Designing a nanobody against a bacterial type 2 mannose-6-phosphate isomerase

One aspartate stands out at this site on bacterial type 2 mannose-6-phosphate isomerase. It sits in a loop just ahead of a short strand, and all three binding loops (CDRs) of the starting nanobody touch it.

Target sequence: MPKIENKPWGTFENILDETYCKVKRIIIKPGERPSYQYHYKRSEHWIIVSGSAKVTLEGEEKEFSVGDYIYIPLKAKHRVENIGKNDLIFIEIQTGQYFGEDDIVRVSNDYV

Starting nanobody: QVQLVESGGGLVQAGGSLRLSCAASGSISSKFNMGWYRQAPGKQRELVAVILSNGIIDYADSVEGRSTISSDNAKNTVYLQLSSLKPEDTAVYYCNALKFAGEESDGEADYWGQGTQVTVSS

This is the structural model for those sequences.
Amino acid sequence: MPKIENKPWGTFENILDETYCKVKRIIIKPGERPSYQYHYKRSEHWIIVSGSAKVTLEGEEKEFSVGDYIYIPLKAKHRVENIGKNDLIFIEIQTGQYFGEDDIVRVSNDYV
Amino acid sequence: QVQLVESGGGLVQAGGSLRLSCAASGSISSKFNMGWYRQAPGKQRELVAVILSNGIIDYADSVEGRSTISSDNAKNTVYLQLSSLKPEDTAVYYCNALKFAGEESDGEADYWGQGTQVTVSS
């Protein structure tokens, strides 16, 4: 059964969910961005596969395009924003000790 | 639905302490990440402290060592103890409950209280 989760900014889908890793496909609508957030027990590896992104990592902003790789360390505050006119799509590989959705601290969020 | 009511704010001199309380209308154990945020005039709402449903506690750098978050699940109440208060801590403090996704139709949802004012005089 597909595990697509609908959010105000777009969607995510769990593609692989194992004890050793979790993999998500994340789709962000033009101009939208998820919360500025961090995780205690997991790191994240992002590959941009479509669109254009602005990524904030510990306060530093950089722009990324198709094929770029972004590493999100444990406890690193991060946010991705779709700065293009089409959907932003990236693959997120989670590694670490625990991949539950409750391992999230939201520093700030546009959707209150 | 959960409703949150903050209390314990007020005027305090620099160096002083306050304990903020957040009373929830229903059970908050194991279903919610609970947090305290604050918003100073002209600034964005920022994290102060969080207690995750799995028991992890964390603090913003600006208050680490000067704050303690705790919960009393029997009373459905979360506390924020602030000490060594500075004028920079002046803000409205908000309680937050984040419900994370399950099998139900809801997905993630945020619940916020109306806030309690903390004013630190020099």
């Amino acid at each position: 059964m597909p595990k697509i989760e609908n959010k105000p900014w777009g969607t995510f889908e769990n593609i692989l969910d194992e004890t050793y890793c979790k993999v998500k496909r994340i789709i962000i609508k033009p101009g939208e961005r998820p919360s500025y957030q961090y995780h205690y027990k997991r790191s994240e590896h992002w590959i941009i596969v479509s669109g254009s992104a602005k990524v904030t990592l510990e306060g530093e902003e950089k722009e990324f395009s198709v094929g770029d790789y972004i590493y999100i360390p444990l406890k690193a505050k991060h946010r991705v924003e779709n700065i293009g006119k089409n959907d932003l799509i990236f693959i997120e590989i989670q590694t670490g000790q625990y991949f539950g959705e409750d391992d999230i601290v939201r520093v700030s969020n546009d959707y209150v | 639905q959960v409703q949150l009511v903050e209390s314990g704010g007020g005027l305090v001199q620099a160096g002083g302490s306050l304990r903020l309380s957040c009373a929830a209308s229903g059970s908050i154990s194991s279903k919610f990440n609970m947090g305290w945020y604050r918003q100073a005039p002209g600034k964005q709402r920022e994290l102060v402290a969080v207690i995750l449903s799995n028991g992890i506690i964390d603090y913003a750098d600006s208050v680490e060592g000067r704050s303690t978050i705790s919960s009393d699940n029997a009373k459905n109440t979360v506390y924020l103890q602030l000490s060594s208060l500075k004028p920079e801590d002046t803000a409205v403090y908000y309680c937050n409950a984040l419900k994370f996704a399950g099998e139900e139709s809801d997905g993630e949802a945020d619940y916020w209280g109306q806030g309690t004012q903390v004013t630190v005089s020099s």

Residues are numbered sequentially along each chain, not by an antibody scheme. Every structure and outcome here is a computed view of the interface, and none is a laboratory measurement.

The aspartate is the target's Asp102. At the start, the binder's Ser53 hydrogen-bonds to it, Phe100 rests against it, and Asn33 bonds to its backbone and that of target Ile104. On the adjoining strand, target Val105 is covered by the binder's Leu47, Val50 and Leu52, while target Arg106 meets the binder's Tyr37, Leu98 and Glu108. The binder's Ile56 and Asp58 face a patch formed by target Tyr38, Tyr40 and Lys41. Each candidate is made from the best design so far, called the parent, and is compared with it.

1. What happens when the binder's Asp58, in CDR2, is mutated to Phe? Predicted binding is sharply reduced, and the parent stays. Asp58 hydrogen-bonds to target Tyr38 and lies against both Tyr38 and Tyr40, whereas the candidate cannot be placed reliably on the target. An aromatic ring might seem a natural partner for tyrosines, but Phe gives up the hydrogen bond and may be too large for the space.

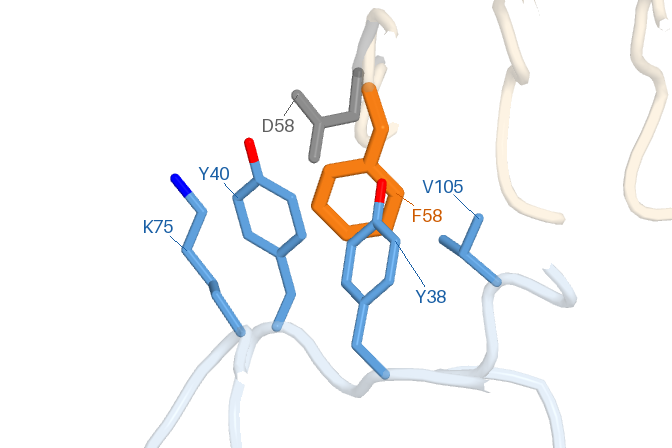
Asp58 to Phe, with the candidate laid onto the parent's pose, showing the old side chain in gray, the new one in orange and target Tyr38, Tyr40, Lys75 and Val105 in blue. Here and below, any dashes link polar atoms that lie close in one sampled model; the discussion ignores those that don't recur across predictions.

2. How does the binder fare with Leu52 to Asn, also in CDR2? This mutation is expected to hurt badly and is dropped. Leu52 is part of the nonpolar cover over target Val105, and with Asn there the complex has no dependable arrangement. The two side chains are similar in size, so the likely trouble is polarity: an amide gives up contact with water and finds no hydrogen-bond partner in a valine side chain.

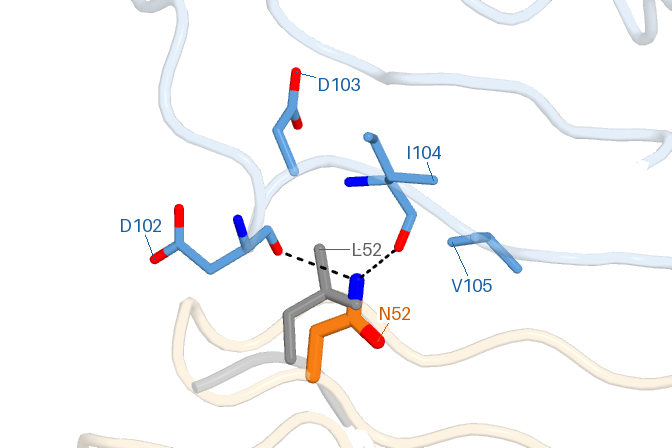
Leu52 to Asn, beside target Asp102, Asp103, Ile104 and Val105.

3. What does Ser53 to Arg do in the binder's CDR2? The predicted effect is positive, and this candidate becomes the parent. Serine's hydrogen bond to target Asp102 gives way to a salt bridge, the longer side chain also lies against that aspartate, and the binder shifts its position. A positive charge plausibly suits a target loop in which Glu101, Asp102 and Asp103 are all acidic.

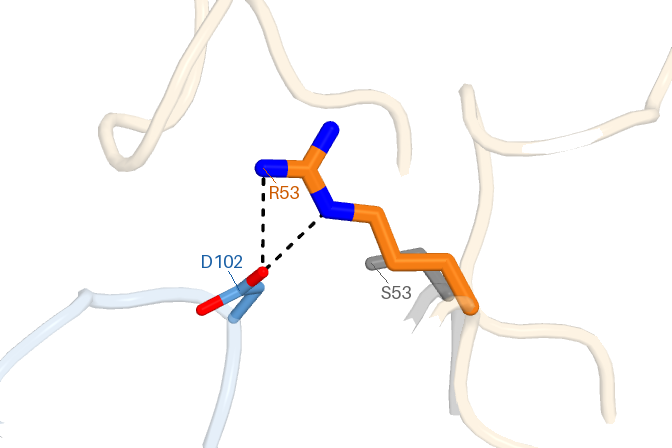
Ser53 to Arg, with target Asp102.

4. Does one extra carbon matter when the binder's Val50, in CDR2, goes to Ile? Predicted binding is improved, so Ile50 is carried forward. Both side chains contact target Val105, and the larger one may fill the space beside it more snugly. Elsewhere, the binder's framework residue Asp61 gains a salt bridge with target Lys77, so part of the benefit could be indirect.

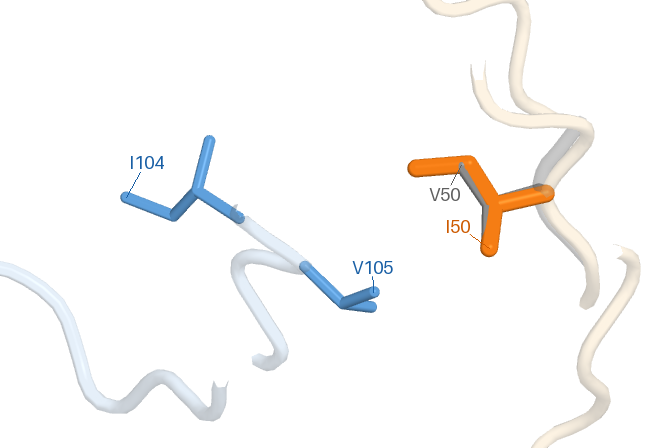
Val50 to Ile, next to target Ile104 and Val105.

5. What follows from Phe100 to Arg in the binder's CDR3? The predicted effect is strongly negative, and Phe100 is retained. In the parent, its ring lies across target Glu101, Asp102 and Ile104; with Arg, no trustworthy bound structure emerges. Nearby acidic residues do not guarantee that a positive charge will fit. This position probably uses the loop as a surface to pack against, a job better suited to a nonpolar side chain.

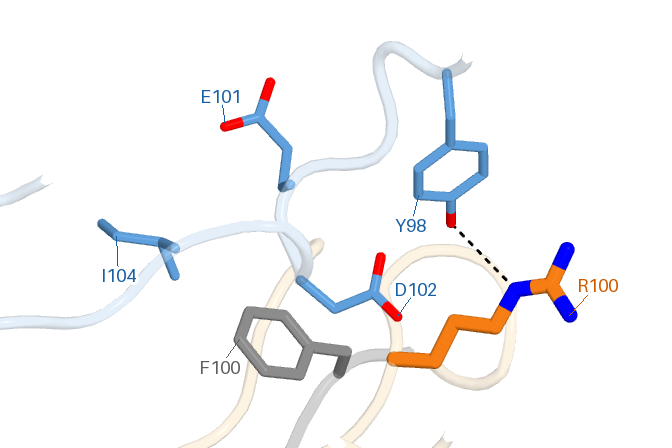
Phe100 to Arg, among target Tyr98, Glu101, Asp102 and Ile104.

6. What about Phe100 to Leu at the same binder position? Predicted binding is again greatly reduced, and the parent stands. Leu keeps contact with target Glu101 and Asp102 but loses Ile104, and the salt bridge from binder Asp61 to target Lys77 disappears too. Being nonpolar is apparently not enough, and the shorter, branched side chain may lack the reach or shape to replace the ring.

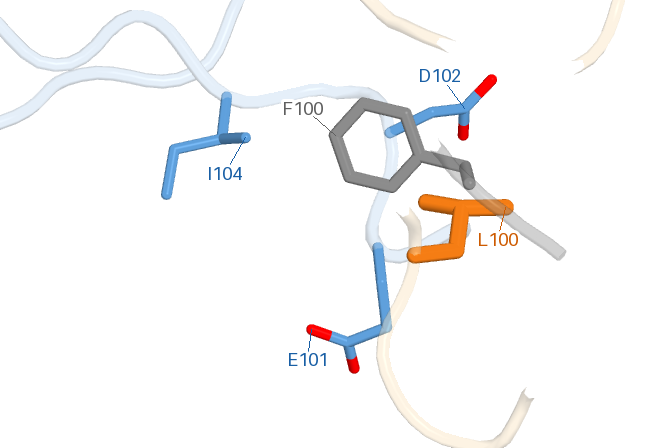
Phe100 to Leu, with target Glu101, Asp102 and Ile104.

7. How does the binder respond to Asp58 to Ser in CDR2? The mutation is expected to help, and it enters the parent. By this stage Asp58 hydrogen-bonds to target Tyr38 and Tyr40 but packs only against Tyr40. Ser keeps the hydrogen bonds and nestles against both tyrosines, while the binder's Leu47 regains contact with target Val105. A small, neutral hydroxyl may allow a closer fit without the cost of partly burying a charge.

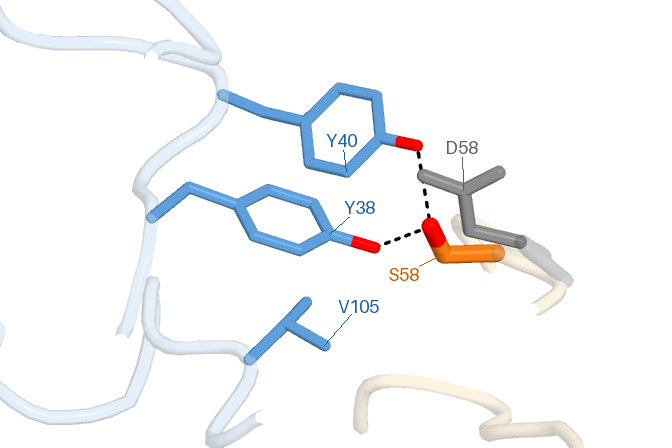
Asp58 to Ser, near target Tyr38, Tyr40 and Val105.

8. What is the combined effect of the binder mutations Leu52 to Asn, Ser58 to Trp and Glu108 to Asp? Predicted binding falls steeply, and none is kept. In the parent's CDR2, Leu52 touches target Val105 and Ser58 bonds to target Tyr38 and Tyr40; in CDR3, Glu108 forms salt bridges with target Lys7 and Arg106. The candidate has no reliable placement to compare with these. Asn52 is already unfavorable alone in candidate 2, and Trp58 recalls the bulky Phe of candidate 1, so either could contribute. The effect of shortening Glu108 cannot be separated out.

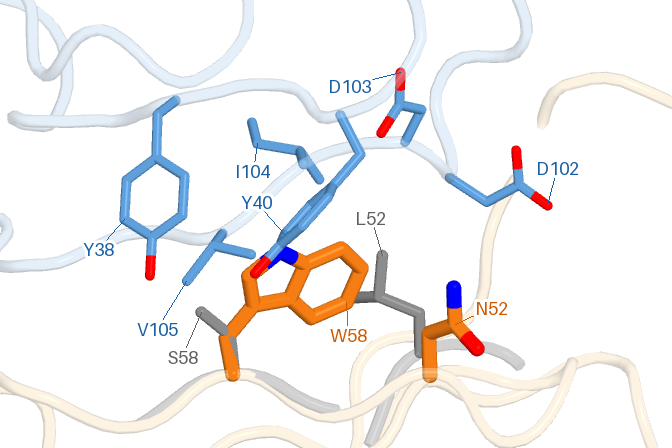
Ser58 to Trp and Leu52 to Asn, with the candidate laid onto the parent's pose and target Tyr38, Tyr40 and Asp102 through Val105 drawn.

9. How does the binder do with Asn54 to Ser in CDR2, plus Glu104 to Asp and Ala109 to Tyr in CDR3? Together they have a positive predicted effect, and all three pass into the parent. Asn54 only grazes target Lys41, and Ser54 makes no lasting contact. Binder positions 104 and 109 have no consistent target partner before or after. The contacts do not explain the gain, and no single mutation can take the credit.

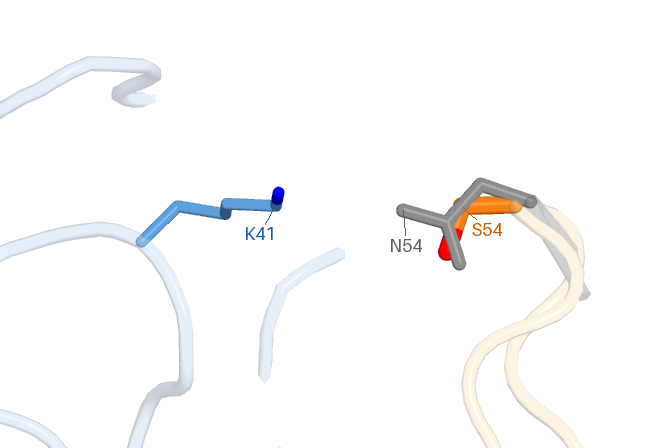
Asn54 to Ser, with target Lys41.

10. What comes of Asp106 to Ser in the binder's CDR3? Predicted binding is essentially unchanged, so the parent keeps Asp106. A faint contact with target Lys3 is exchanged for an equally faint one with target Glu5, and binder Leu52 settles back against target Val105. The mutated position seems peripheral enough that its charge matters little.

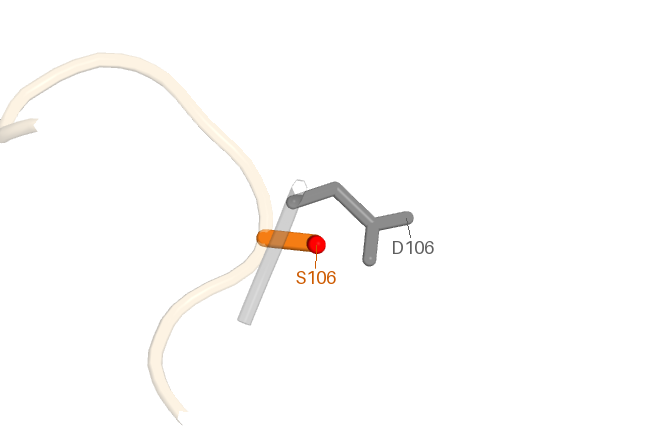
Asp106 to Ser, with no target residue near enough to be drawn.

11. What happens with Ile57 to Trp in the binder's CDR2? The change is expected to hurt a great deal and is discarded. Ile57 just brushes target Tyr40, and Trp57 just brushes target Lys41, which does not account for so large a loss. One possibility is that the bulky ring disturbs its binder neighbors Ile56 and Ser58, which do engage the target.

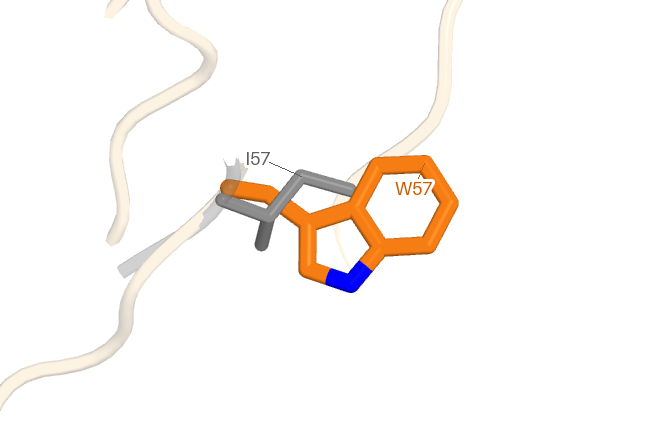
Ile57 to Trp, with the parent laid onto the candidate's pose and no target residue close enough to show.

12. How does Ser58 to Asn, in the binder's CDR2, compare with the parent? Predicted binding is reduced, and Ser58 stays. Asn still lies against target Tyr40 but loses the packing with Tyr38 and the hydrogen bonds to both. The binder shifts, bringing its Leu47 onto target Tyr40 and its Leu52 onto target Asp102 and Asp103. Meanwhile, its framework loses hydrogen bonds from Tyr37 to the backbone of target Arg106, from Gln44 to target Asp110, and between the backbones of Leu47 and target Val107. Position 58 thus appears to need a particular hydrogen-bonding geometry as well as polarity.

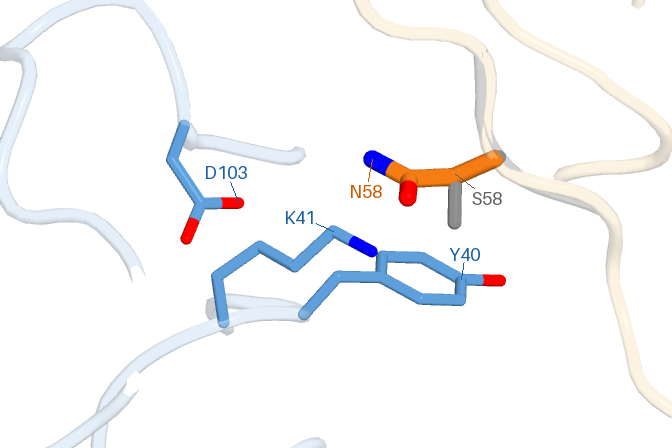
Ser58 to Asn, with the parent laid onto the candidate's pose, near target Tyr40, Lys41 and Asp103.

13. What results from one mutation in each binder CDR, namely Asn33 to Thr, Ile50 to Met and Glu108 to Tyr? The predicted effect is heavily negative, and the parent remains. Thr33 hardly reaches target Asp102, losing the hydrogen bond that Asn makes to its backbone. Met50 keeps contact with target Val105 and adds Tyr40. Tyr108 trades the salt bridges with target Lys7 and Arg106 for packing against Arg106 and a hydrogen bond to target Asn109. Binder Gln44 also loses its bond to target Asp110, and binder Ser58 no longer packs against target Tyr38. The lost polar links are plausible causes, but the blame cannot be assigned to one mutation.

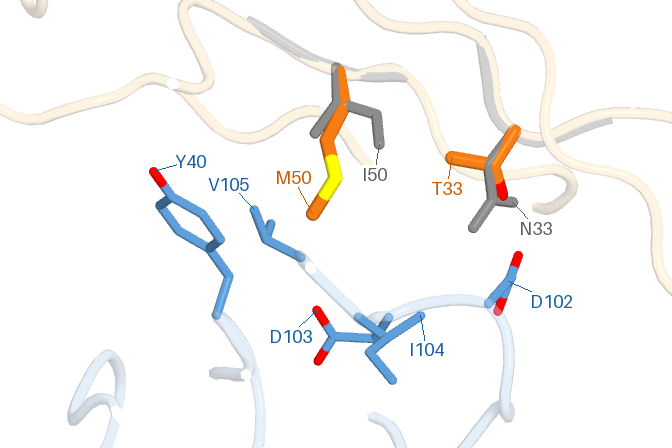
Ile50 to Met and Asn33 to Thr, with the parent laid onto the candidate's pose and target Tyr40 and Asp102 through Val105 drawn.

14. What does Asn33 to Gly do on its own in the binder's CDR1? It lowers predicted binding markedly and is not kept. With no side chain, Gly loses the hydrogen bond to the backbone of target Asp102 and makes no stable contact in its place. Binder Leu52 gains packing with target Val105, while binder Ser58 loses packing with target Tyr38. The Asn33 amide probably helps anchor the acidic loop, though glycine's flexibility could also loosen CDR1.

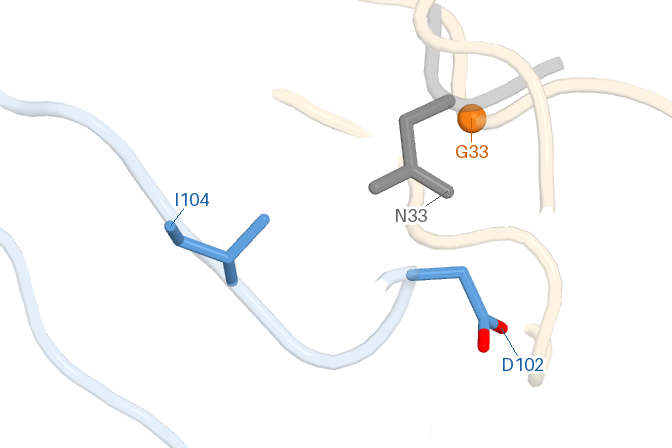
Asn33 to Gly, beside target Asp102 and Ile104.

15. What is the effect of Ile56 to Phe in the binder's CDR2? It is expected to hurt severely, so Ile56 remains. Ile rests on target Tyr40, whereas Phe lies against target Lys41 and Tyr98, and binder Ser58 loses its packing with target Tyr38. The ring seems not to fit where Ile sits, and its new contacts apparently cannot make up for a looser hold on Tyr38 and Tyr40.

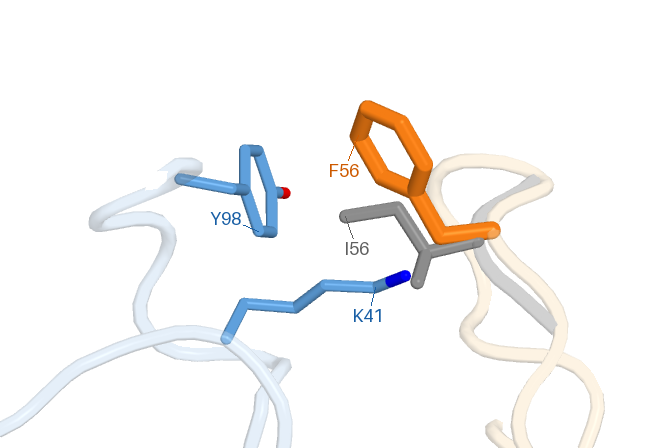
Ile56 to Phe, with the parent laid onto the candidate's pose, next to target Lys41 and Tyr98.

16. How does the binder fare with Phe100 to Met in CDR3? The predicted effect is about neutral, and the parent keeps Phe. Here Phe100 contacts target Glu101 and Asp102; Met touches both and also reaches Ile104, while binder Leu52 gains contact with target Val105. A long, flexible, nonpolar chain may follow this surface in a way that branched Leu and charged Arg cannot. Since this parent does as well without touching Ile104, that contact alone is unlikely to explain the differences.

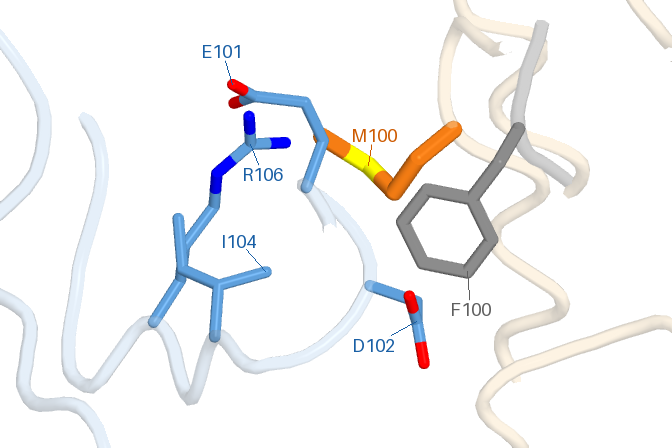
Phe100 to Met, among target Glu101, Asp102, Ile104 and Arg106.

The best design overall is candidate 9, which carries Val50 to Ile, Ser53 to Arg, Asn54 to Ser, Asp58 to Ser, Glu104 to Asp and Ala109 to Tyr. Its predicted binding is much improved over the start, and its interface is modelled with confidence.

Final nanobody: QVQLVESGGGLVQAGGSLRLSCAASGSISSKFNMGWYRQAPGKQRELVAIILRSGIISYADSVEGRSTISSDNAKNTVYLQLSSLKPEDTAVYYCNALKFAGEDSDGEYDYWGQGTQVTVSS

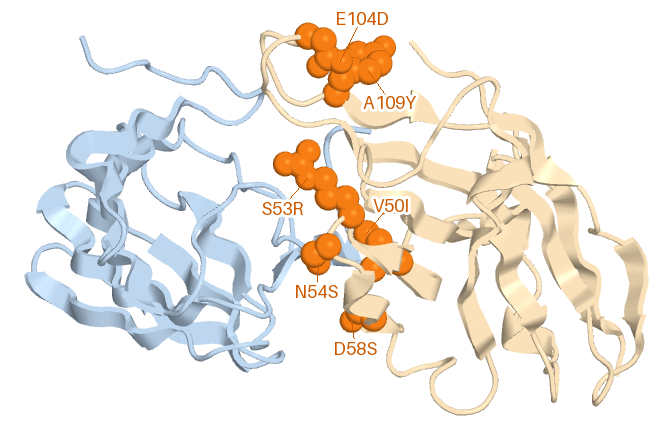
The whole final complex, with the target in pale blue, the binder in pale orange and the side chains that differ from the start as orange spheres.

At the target's acidic loop, the predictions favor three kinds of binder side chain around Asp102: Arg53 for a salt bridge, Asn33 for a hydrogen bond to the backbone, and Phe100, or about equally Met, for packing. Near target Val105 they favor the binder's aliphatic Ile50 and Leu52, although the Leu52 contact comes and goes. At target Tyr38 and Tyr40 they favor a small, hydrogen-bonding Ser58, with Ile56 alongside.

Other contacts complete the modelled interface, though none is tested by a single mutation. The binder's Glu108 pairs with target Lys7 and Arg106, and its Asp61 with target Lys77. Its framework residues Tyr37 and Leu47 hold the target strand, and its Gln44 bonds to target Asp110.

In the binder, the predictions argue against large aromatic rings at positions 56 to 58, Asn at 52 or 58, Gly at 33, and Arg or Leu at 100. Overall, they favor a charge where it has a well-placed partner, and elsewhere a close match of shape and hydrogen bonding over sheer bulk.